# Antibody Fv design against a HypC/HybG/HupF family hydrogenase formation chaperone

Target, a bacterial HypC/HybG/HupF family chaperone: MCLGVPGKIVDIYEKSSLRMGKVDFSGVTREACLEYVPDAQIGDYTVIHVGFAISLLSEEEAMASLETLREIVDLEDELGLNDPISGQTSTNQSTS

Starting Fv: VH: QVQLQESGPGLVKPSETLSLTCTVSGYSTSGPYFWNWIRQPFGKGLEWMGYINFRGTPVFNPSLKNRVTISRDTSKNQFSLKLSSVTAADTAVYYCARYDIADGNWYWGQGTTVTVSS VL: DIQMTQSPSSLSASVGDRVTITCRASQDASDMLNWYQQKPGKAPKLLIYYADELASGVPSRFSGSGSGTDYTFTISSLQPEDIATYFCQQDYSDPDTFGGGTKLEIK

In silico complex, binder last:
Amino acid sequence: MCLGVPGKIVDIYEKSSLRMGKVDFSGVTREACLEYVPDAQIGDYTVIHVGFAISLLSEEEAMASLETLREIVDLEDELGLNDPISGQTSTNQSTS
Amino acid sequence: QVQLQESGPGLVKPSETLSLTCTVSGYSTSGPYFWNWIRQPFGKGLEWMGYINFRGTPVFNPSLKNRVTISRDTSKNQFSLKLSSVTAADTAVYYCARYDIADGNWYWGQGTTVTVSS
Amino acid sequence: DIQMTQSPSSLSASVGDRVTITCRASQDASDMLNWYQQKPGKAPKLLIYYADELASGVPSRFSGSGSGTDYTFTISSLQPEDIATYFCQQDYSDPDTFGGGTKLEIK
Repeated sequence: MCLGVPGKIVDIYEKSSLRMGKVDFSGVTREACLEYVPDAQIGDYTVIHVGFAISLLSEEEAMASLETLREIVDLEDELGLNDPISGQTSTNQSTS
Repeated sequence: QVQLQESGPGLVKPSETLSLTCTVSGYSTSGPYFWNWIRQPFGKGLEWMGYINFRGTPVFNPSLKNRVTISRDTSKNQFSLKLSSVTAADTAVYYCARYDIADGNWYWGQGTTVTVSS
Repeated sequence: DIQMTQSPSSLSASVGDRVTITCRASQDASDMLNWYQQKPGKAPKLLIYYADELASGVPSRFSGSGSGTDYTFTISSLQPEDIATYFCQQDYSDPDTFGGGTKLEIK
């Protein structure tokens, strides 16, 4: 949870002279301001905080981070820490 | 909970300047937001007039270029619209709205009707 | 500018019916497409954002789909309180633009 969930930048565009990005989190879309990551490119992975992209990750770094987050979710499930009714407290992958 | 409230004169004479203020409560106007003005003429659709972003950079609808000014006063949690040289075609309900980058949400004011008439 | 063509301009349906409204963008809107409900005398209320994501507190009978230039808004089972005008909005490219609206009535 301290690491943040990485998402993939799938589009970069400009609004009011701000560099903006469309970021995909396994099918869930978020917009972010890219002004703190000026080297961002489509295909890069990023972590978003309060509407800003704050770091860039390589694909390898992003996959490692996602695997760590998956391991945390799996451990919580094994120990019975996740509430089935509020299953959205874990990372959800969306195919739709 | 954020709330936006439009205020200003409901009647403006042709050729004068329409001036509206949006007062924001619950949040600072200096957050990562886009502050919009949108209008709706009676019986017609919505028209985006422009915004001012969190850095104070305004963008205006080209169809209204040279008549629109949008500014903000972060000390009063307000942002404002001026529309110069109004005609009857500018009679509409005027909304202020905040776009929040962080959650993708749009928060609208209740709207205020402005009539342009002699 | 991206122009939004919304259809139909009006429709009438019975409680329990499935209702579908479409918006077509003149060029790719990159799924930056919102759907609003507007009741008479009220401001628009956001229902769907990013083409298919349900806004907080919005009933699950409302949904959105589509990509690129073609977007669809659906009410799976129409309720009496759904009488309103519905609008799409693209916010991918300045200026933001809205569809012409669909007035929904219940028979």

Heavy-chain residues carry the prefix H:, light-chain residues L:, and target residues no prefix. Numbering is sequential along each chain. All structures and binding outcomes here are predictions, with no affinity measurements behind them.

## The site

The Fv covers several target strands and their adjoining loops. The heavy chain meets a largely nonpolar surface made of L18, M20, A32, V50, G51 and F52, and its CDR-H2 surrounds the loop residue S16. The light chain faces a more polar surface that includes D11, Y13, K22, T29 and R30. Both chains reach K15 and E31.

Each mutant is compared with the parent, meaning the best design up to that point.

## Around S16, E31 and K22

Changing V to T at position H:59 and Y to K at position H:99 gives a better predicted binder than the starting Fv. Threonine keeps valine's branched shape against S16 and adds a hydrogen bond to it. In CDR-H3, lysine replaces the tyrosine's hydrogen bond and packing at E31 with a salt bridge. H:P32 also reaches C33, H:Y51 reaches K15, and the H:T57 backbone bonds to S16. Either new polar pairing could explain the gain, and both mutations carry forward.

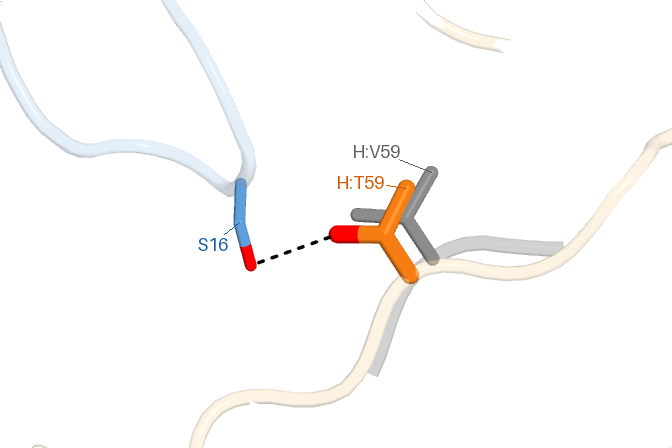
V to T at H:59 beside S16, with the old side chain gray, the new one orange and target residues blue, as in all close-ups. Dashes in these pictures mark polar contacts in a single prediction; some don't hold up in repeat predictions, and the text doesn't count them.

A mutant with D to G at position H:103, N to L at position H:105 and D to I at position L:94 underperforms badly in silico. It has no reliable modelled pose, so only the parent's contacts offer clues. The two CDR-H3 residues make no stable target contact, whereas L:D94 forms a salt bridge with K15 and a hydrogen bond to the S16 backbone. An isoleucine side chain can do neither, though a disturbed CDR-H3 could also be responsible. The parent stays.

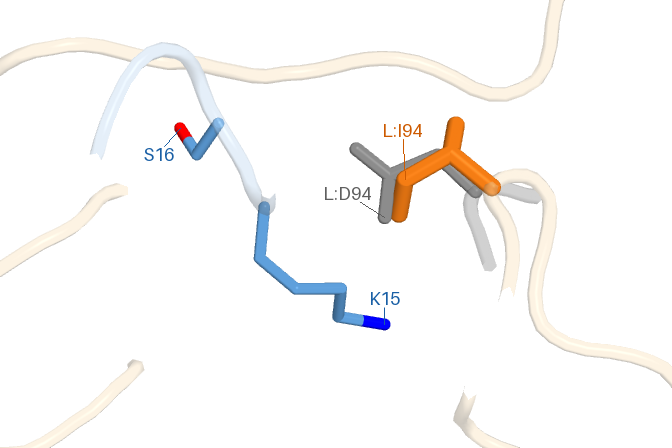
D to I at L:94 near K15 and S16, with the mutant laid onto the parent's pose.

S to R at position H:30, with S to Y at position L:30, makes a much poorer predicted binder and is dropped. In CDR-L1, the tyrosine keeps a backbone hydrogen bond to K22 and lies against that residue, but serine's bond to D11 disappears. H:R30 finds no lasting partner where serine had grazed V50. The pose shifts, H:P32 leaves C33 and G51, and H:K99 ends up near the similarly charged K15. One or both larger side chains may not fit the original arrangement.

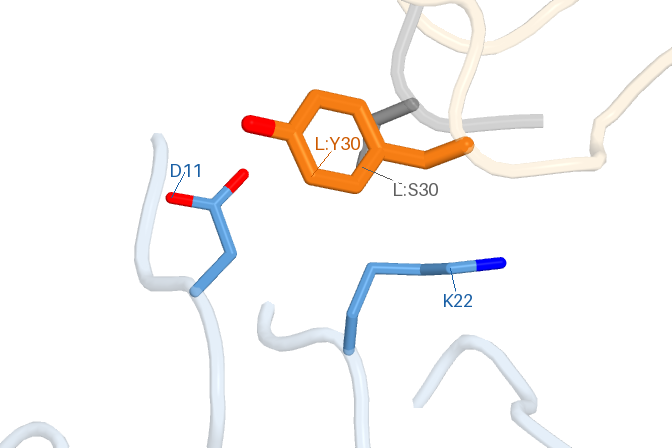
S to Y at L:30, shown with D11 and K22.

## The surface at M20, E31 and A32

With I to V at position H:101 and M to L at position L:32, the mutant outperforms its parent in silico and replaces it. The shorter valine in CDR-H3 still rests on M20, E31 and G51, and also touches A32. Leucine in CDR-L1 retains methionine's contacts with Y13 and E31, though not K22 in this model. L:D91 exchanges a backbone hydrogen bond to K15 for a salt bridge. Compact nonpolar side chains may let the surfaces settle together more closely.

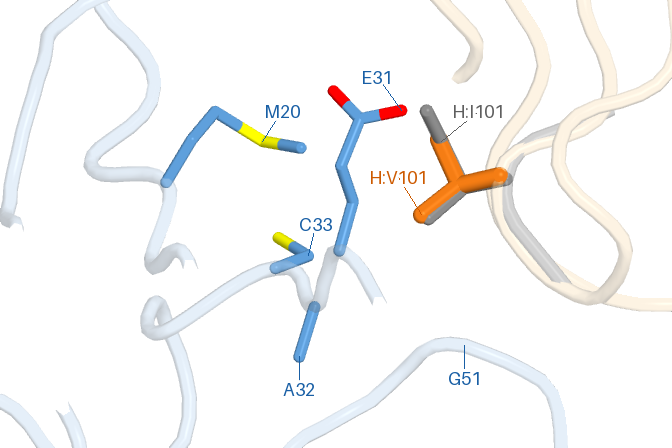
I to V at H:101 among M20, E31, A32, C33 and G51.

Predicted binding is far poorer after N to D at position H:53 and V to T at position H:101, so neither is kept. No dependable pose emerges. In the parent, H:N53 hydrogen-bonds to S16, including its backbone, and lies against L18. Aspartate removes the side-chain donor and puts a charge beside that leucine, while threonine brings a hydroxyl to the mostly nonpolar seat of H:V101. Both preserve shape, which suggests a problem of polarity at one site or both.

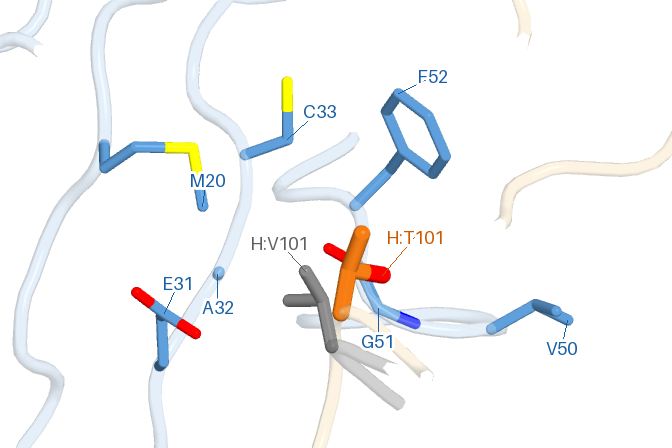
V to T at H:101, with target residues including M20, E31, A32 and G51.

Reverting V to I at position H:101, alongside A to V at position L:29, leaves predicted binding about level. Isoleucine covers the same target residues as valine, L:29 stays out of contact, and H:P32 loses C33. Either aliphatic residue therefore seems acceptable at H:101. This hints that L:L32 contributed to the earlier gain, although no mutant isolates it. The parent keeps H:V101 and L:A29.

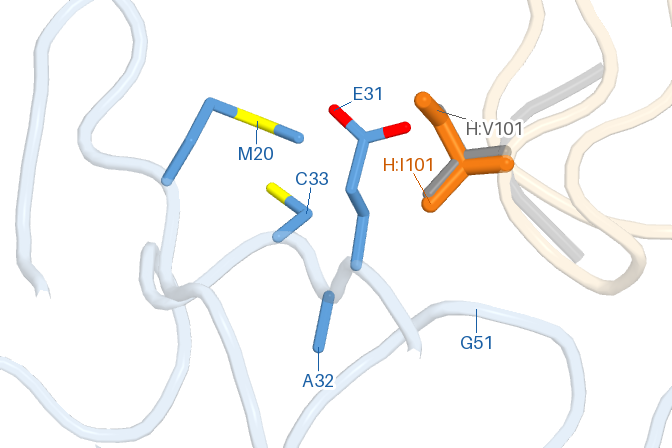
V to I at H:101 against M20, E31, A32, C33 and G51.

## The S16 loop and the T29 to E31 strand

T to N at position H:57 and S to E at position L:93 together make little difference in silico and are not retained. H:57 bonds to S16 through its backbone, which asparagine supplies just as threonine does. L:93 only brushes K15 with either side chain, so the added negative charge yields no salt bridge.

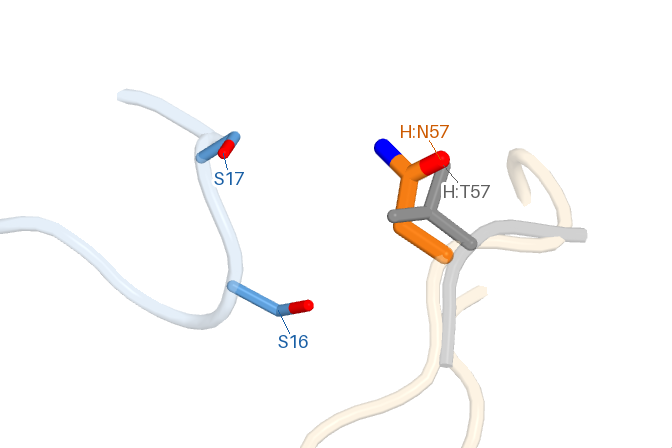
T to N at H:57 next to S16 and S17.

The mutant carrying Y to F at both positions L:50 and L:92 underperforms by a wide margin in silico. In CDR-L2, the L:50 ring still lies along T29, R30 and E31, but no longer hydrogen-bonds to the side chain or backbone of E31. In CDR-L3, L:F92 stays on Y13 and loses its hydrogen bond and packing with D11. Since only hydroxyl groups are removed, at least one of them appears important, probably as a partner for an acidic target residue. Both tyrosines stay.

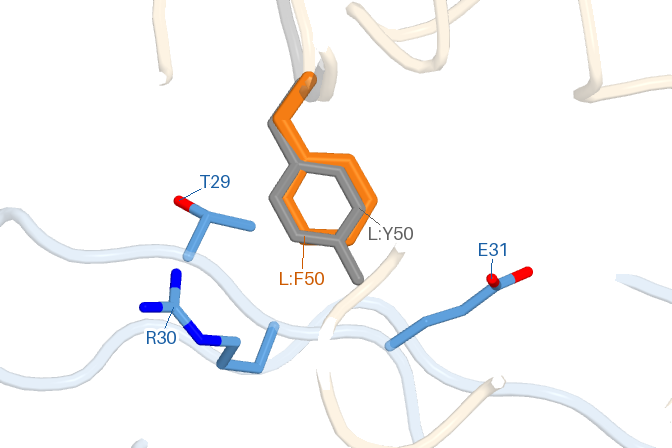
Y to F at L:50 along T29, R30 and E31.

Combining E to Y at position L:53 with D to L at position L:91 produces a comparable predicted binder, and the parent stands. L:Y53 gives up the salt bridge to R30, but bonds to the backbone of G27 as well as T29 and rests on V28 and T29. L:L91 trades the K15 salt bridge for a backbone hydrogen bond and removes a negative charge from beside E31. H:V101 loses G51. The gains and losses plausibly cancel.

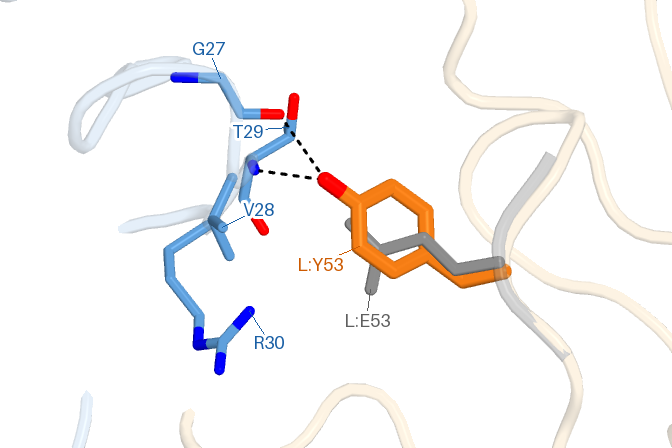
E to Y at L:53 with G27, V28, T29 and R30.

## The L18 and F52 patch and its borders

F to Y at position H:54 plus Y to D at position L:50 yields a far poorer predicted binder, which is discarded. Its placement on the target is uncertain. The parent's H:F54 sits on L18, C33 and F52, where an added hydroxyl may be hard to accommodate. Aspartate at L:50 removes the ring that covers T29 to E31 and would bring a negative charge toward E31. Either could account for the drop.

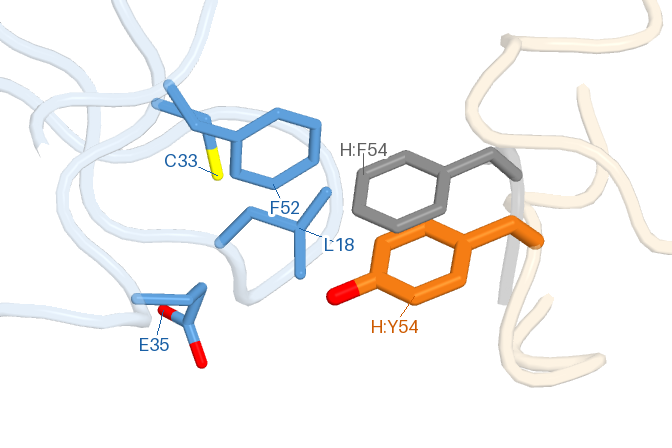
F to Y at H:54 near L18, C33, E35 and F52.

After F to M at position H:54 and D to E at position L:91, performance in silico is essentially unchanged. Methionine holds L18 and F52 while losing C33, suggesting that a flexible nonpolar chain can stand in for the ring. L:E91 remains close to E31 and meets K15 through a backbone hydrogen bond instead of a salt bridge. Packing of H:R55 against E35 and H:V101 against A32 lapses. Neither mutation is adopted.

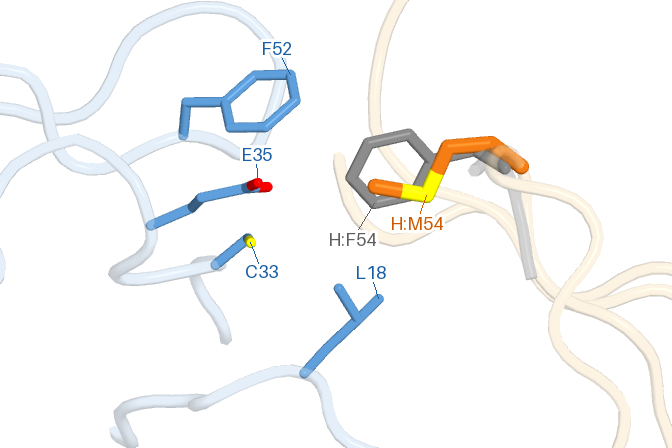
F to M at H:54 facing L18, C33, E35 and F52.

Together, T to S at position H:29, N to H at position H:53 and R to L at position H:55 outperform the parent in silico. Histidine retains the bond to the S16 backbone and the contact with L18, but not the bond to the S16 side chain. Leucine still touches E35, without arginine's salt bridge. H:29 has no stable target contact before or after, and the H:P58 backbone gains a bond to S16. These contacts do not readily explain the improvement. All three mutations enter the parent.

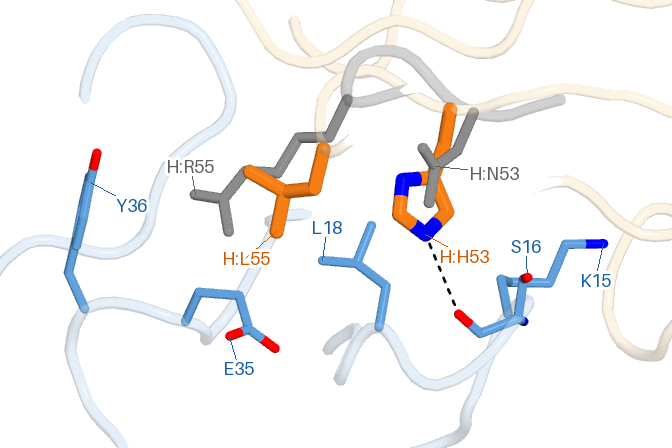
N to H at H:53 and R to L at H:55, with K15, S16, L18, E35 and Y36.

Y to F at position H:51 with F to K at position H:54 gives a poorer predicted binder and is set aside. H:F51 remains against K15 and S16 but lacks the hydroxyl that bonded to the S16 backbone. H:K54 loses L18, C33 and F52, as might be expected of a charged group over a nonpolar patch. H:H53 and H:P58 also lose their bonds to S16. New contacts from H:T57 to S16 and H:F34 to M20 apparently do not compensate.

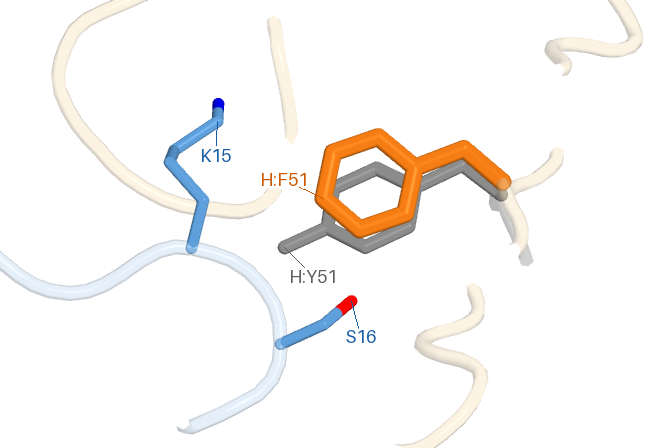
Y to F at H:51 beside K15 and S16.

A mutant with P to W at position H:32 and T to H at position H:57 roughly matches the parent in silico and is not carried forward. Where proline in CDR-H1 touches G51 and F52, tryptophan also spreads over L18, M20 and C33 and bonds to the G51 backbone. The H:H57 backbone and H:H53 gain bonds to S16, while H:P58 loses its own. H:F34 leaves L18 and H:F54 leaves C33, so the indole may largely be taking over surface that its neighbours already covered.

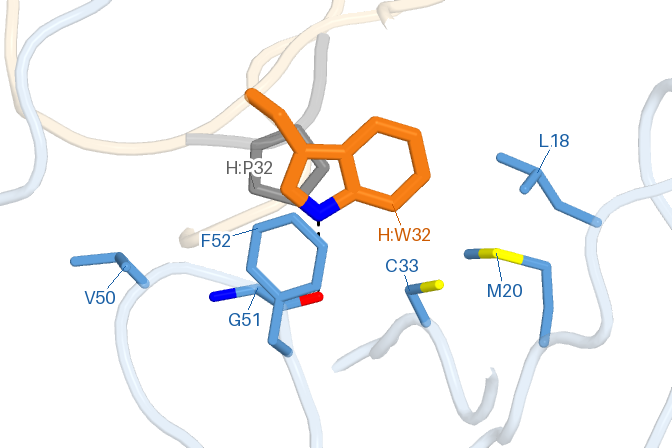
P to W at H:32 with L18, M20, C33, V50, G51 and F52, the parent laid onto the mutant's pose.

## The polar surface from D11 to E31

P to L at position H:58, D to Q at position H:103 and D to Q at position L:96 leave predicted binding much as it was. The H:58 bond to S16 comes from the backbone and survives, and H:103 still has no stable target partner. L:Q96 barely reaches K15, where aspartate formed a salt bridge. That loss may be tolerable because L:D91 and L:D94 also lie by K15. H:T57 gains packing, while H:V101 and L:D94 shed some contact. The parent is retained.

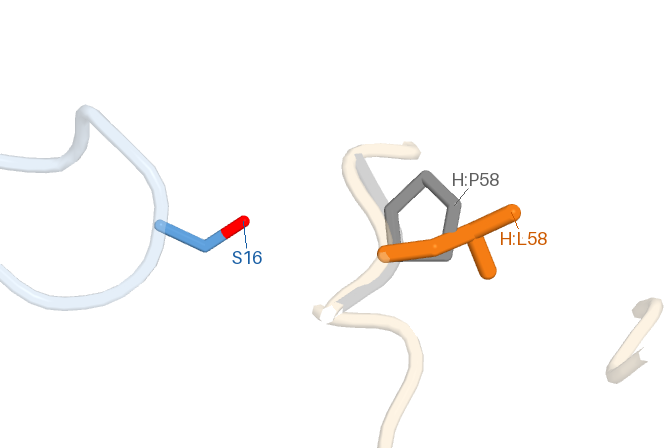
P to L at H:58 next to S16.

Introducing F to Y at position H:34, F to L at position H:54 and Y to R at position L:50 makes the Fv underperform severely in silico. H:Y34 keeps K15 but loses L18, and H:L54 no longer holds the nonpolar patch, so hydrophobicity alone may not suffice there. L:R50 forms a salt bridge with E31, but sits near the positive R30 and loses T29. Meanwhile, H:K99 loses its own bridge to E31, perhaps through competition, and the bonds around S16 rearrange. None of these mutations is kept.

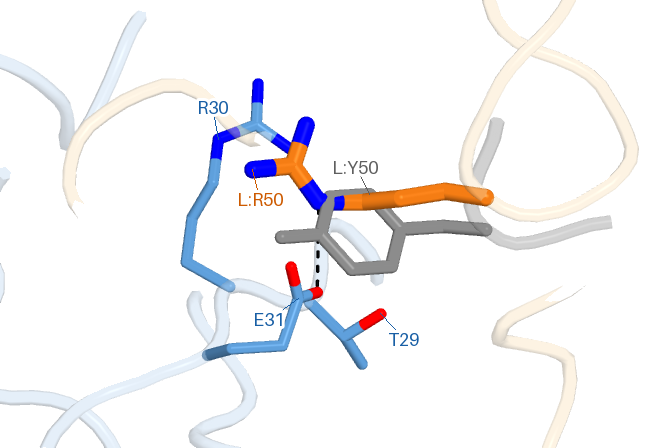
Y to R at L:50 beside T29, R30 and E31.

With H to Q at position H:53 and L to K at position L:32, the mutant is on a par with the parent in silico and does not replace it. Glutamine reproduces histidine's bond to the S16 backbone and its contact with L18. L:K32 keeps Y13 and E31, loses K22 and adds a salt bridge to E31. Hydrogen bonds from L:Y50 to E31 and from the L:S30 side chain to K22 disappear, which may offset the new charge pair.

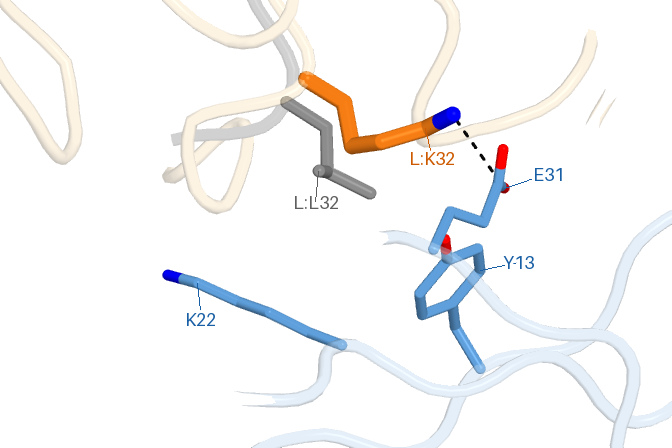
L to K at L:32 among Y13, K22 and E31.

Pairing D to G at position H:103 with Y to E at position L:92 results in a much poorer predicted binder, and the parent stays. Glutamate loses the tyrosine's hydrogen bond to D11 and its packing against D11 and Y13, leaving only a glancing contact with K15. L:S30 also loses D11, and H:Y51 loses K15 and its bond to S16. An acid is probably a poor neighbour for D11. However, both mutants containing H:G103 fare badly, so added flexibility in CDR-H3 may contribute.

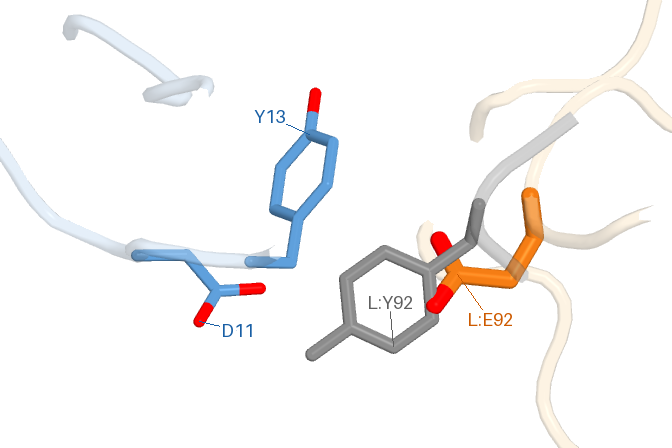
Y to E at L:92 with D11 and Y13.

## The whole interface

The best design overall: VH: QVQLQESGPGLVKPSETLSLTCTVSGYSSSGPYFWNWIRQPFGKGLEWMGYIHFLGTPTFNPSLKNRVTISRDTSKNQFSLKLSSVTAADTAVYYCARKDVADGNWYWGQGTTVTVSS VL: DIQMTQSPSSLSASVGDRVTITCRASQDASDLLNWYQQKPGKAPKLLIYYADELASGVPSRFSGSGSGTDYTFTISSLQPEDIATYFCQQDYSDPDTFGGGTKLEIK

It carries V to T at H:59, Y to K at H:99, I to V at H:101, M to L at L:32, T to S at H:29, N to H at H:53 and R to L at H:55. It is a far better predicted binder than the starting Fv, and its interface is modelled with confidence.

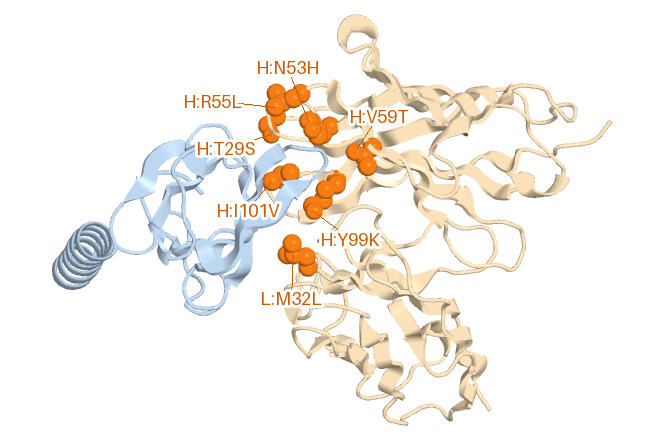
The final complex, with the target pale blue, the binder pale orange and side chains that differ from the start as orange spheres.

Because every mutant combines mutations, the preferences at single positions are inferences. On the nonpolar surface, the predictions favor valine or isoleucine at H:101 against M20, A32 and G51, and phenylalanine or methionine at H:54 against L18 and F52. Around S16 they favor neutral hydrogen-bond donors: tyrosine at H:51, threonine at H:59, and histidine or glutamine at H:53, where asparagine also reaches the backbone.

On the polar surface, they favor tyrosines at L:50 and L:92, whose rings cover the strands while their hydroxyls bond to E31 and D11. Lysine at H:99 pairs with E31, leucine or lysine fits at L:32, and a small polar serine at L:30 reaches D11 and K22. Acidic residues in CDR-L3 complement K15, with L:D94 best left in place and L:D91 and L:D96 each apparently replaceable.

The predictions disfavor combinations that strip the tyrosine hydroxyls, put polar or charged groups on the nonpolar surface, place acids at H:53, L:50 or L:92, enlarge H:30 and L:30, or introduce glycine at H:103. Extra packing or another salt bridge brings no predicted benefit where it displaces contacts the binder already makes.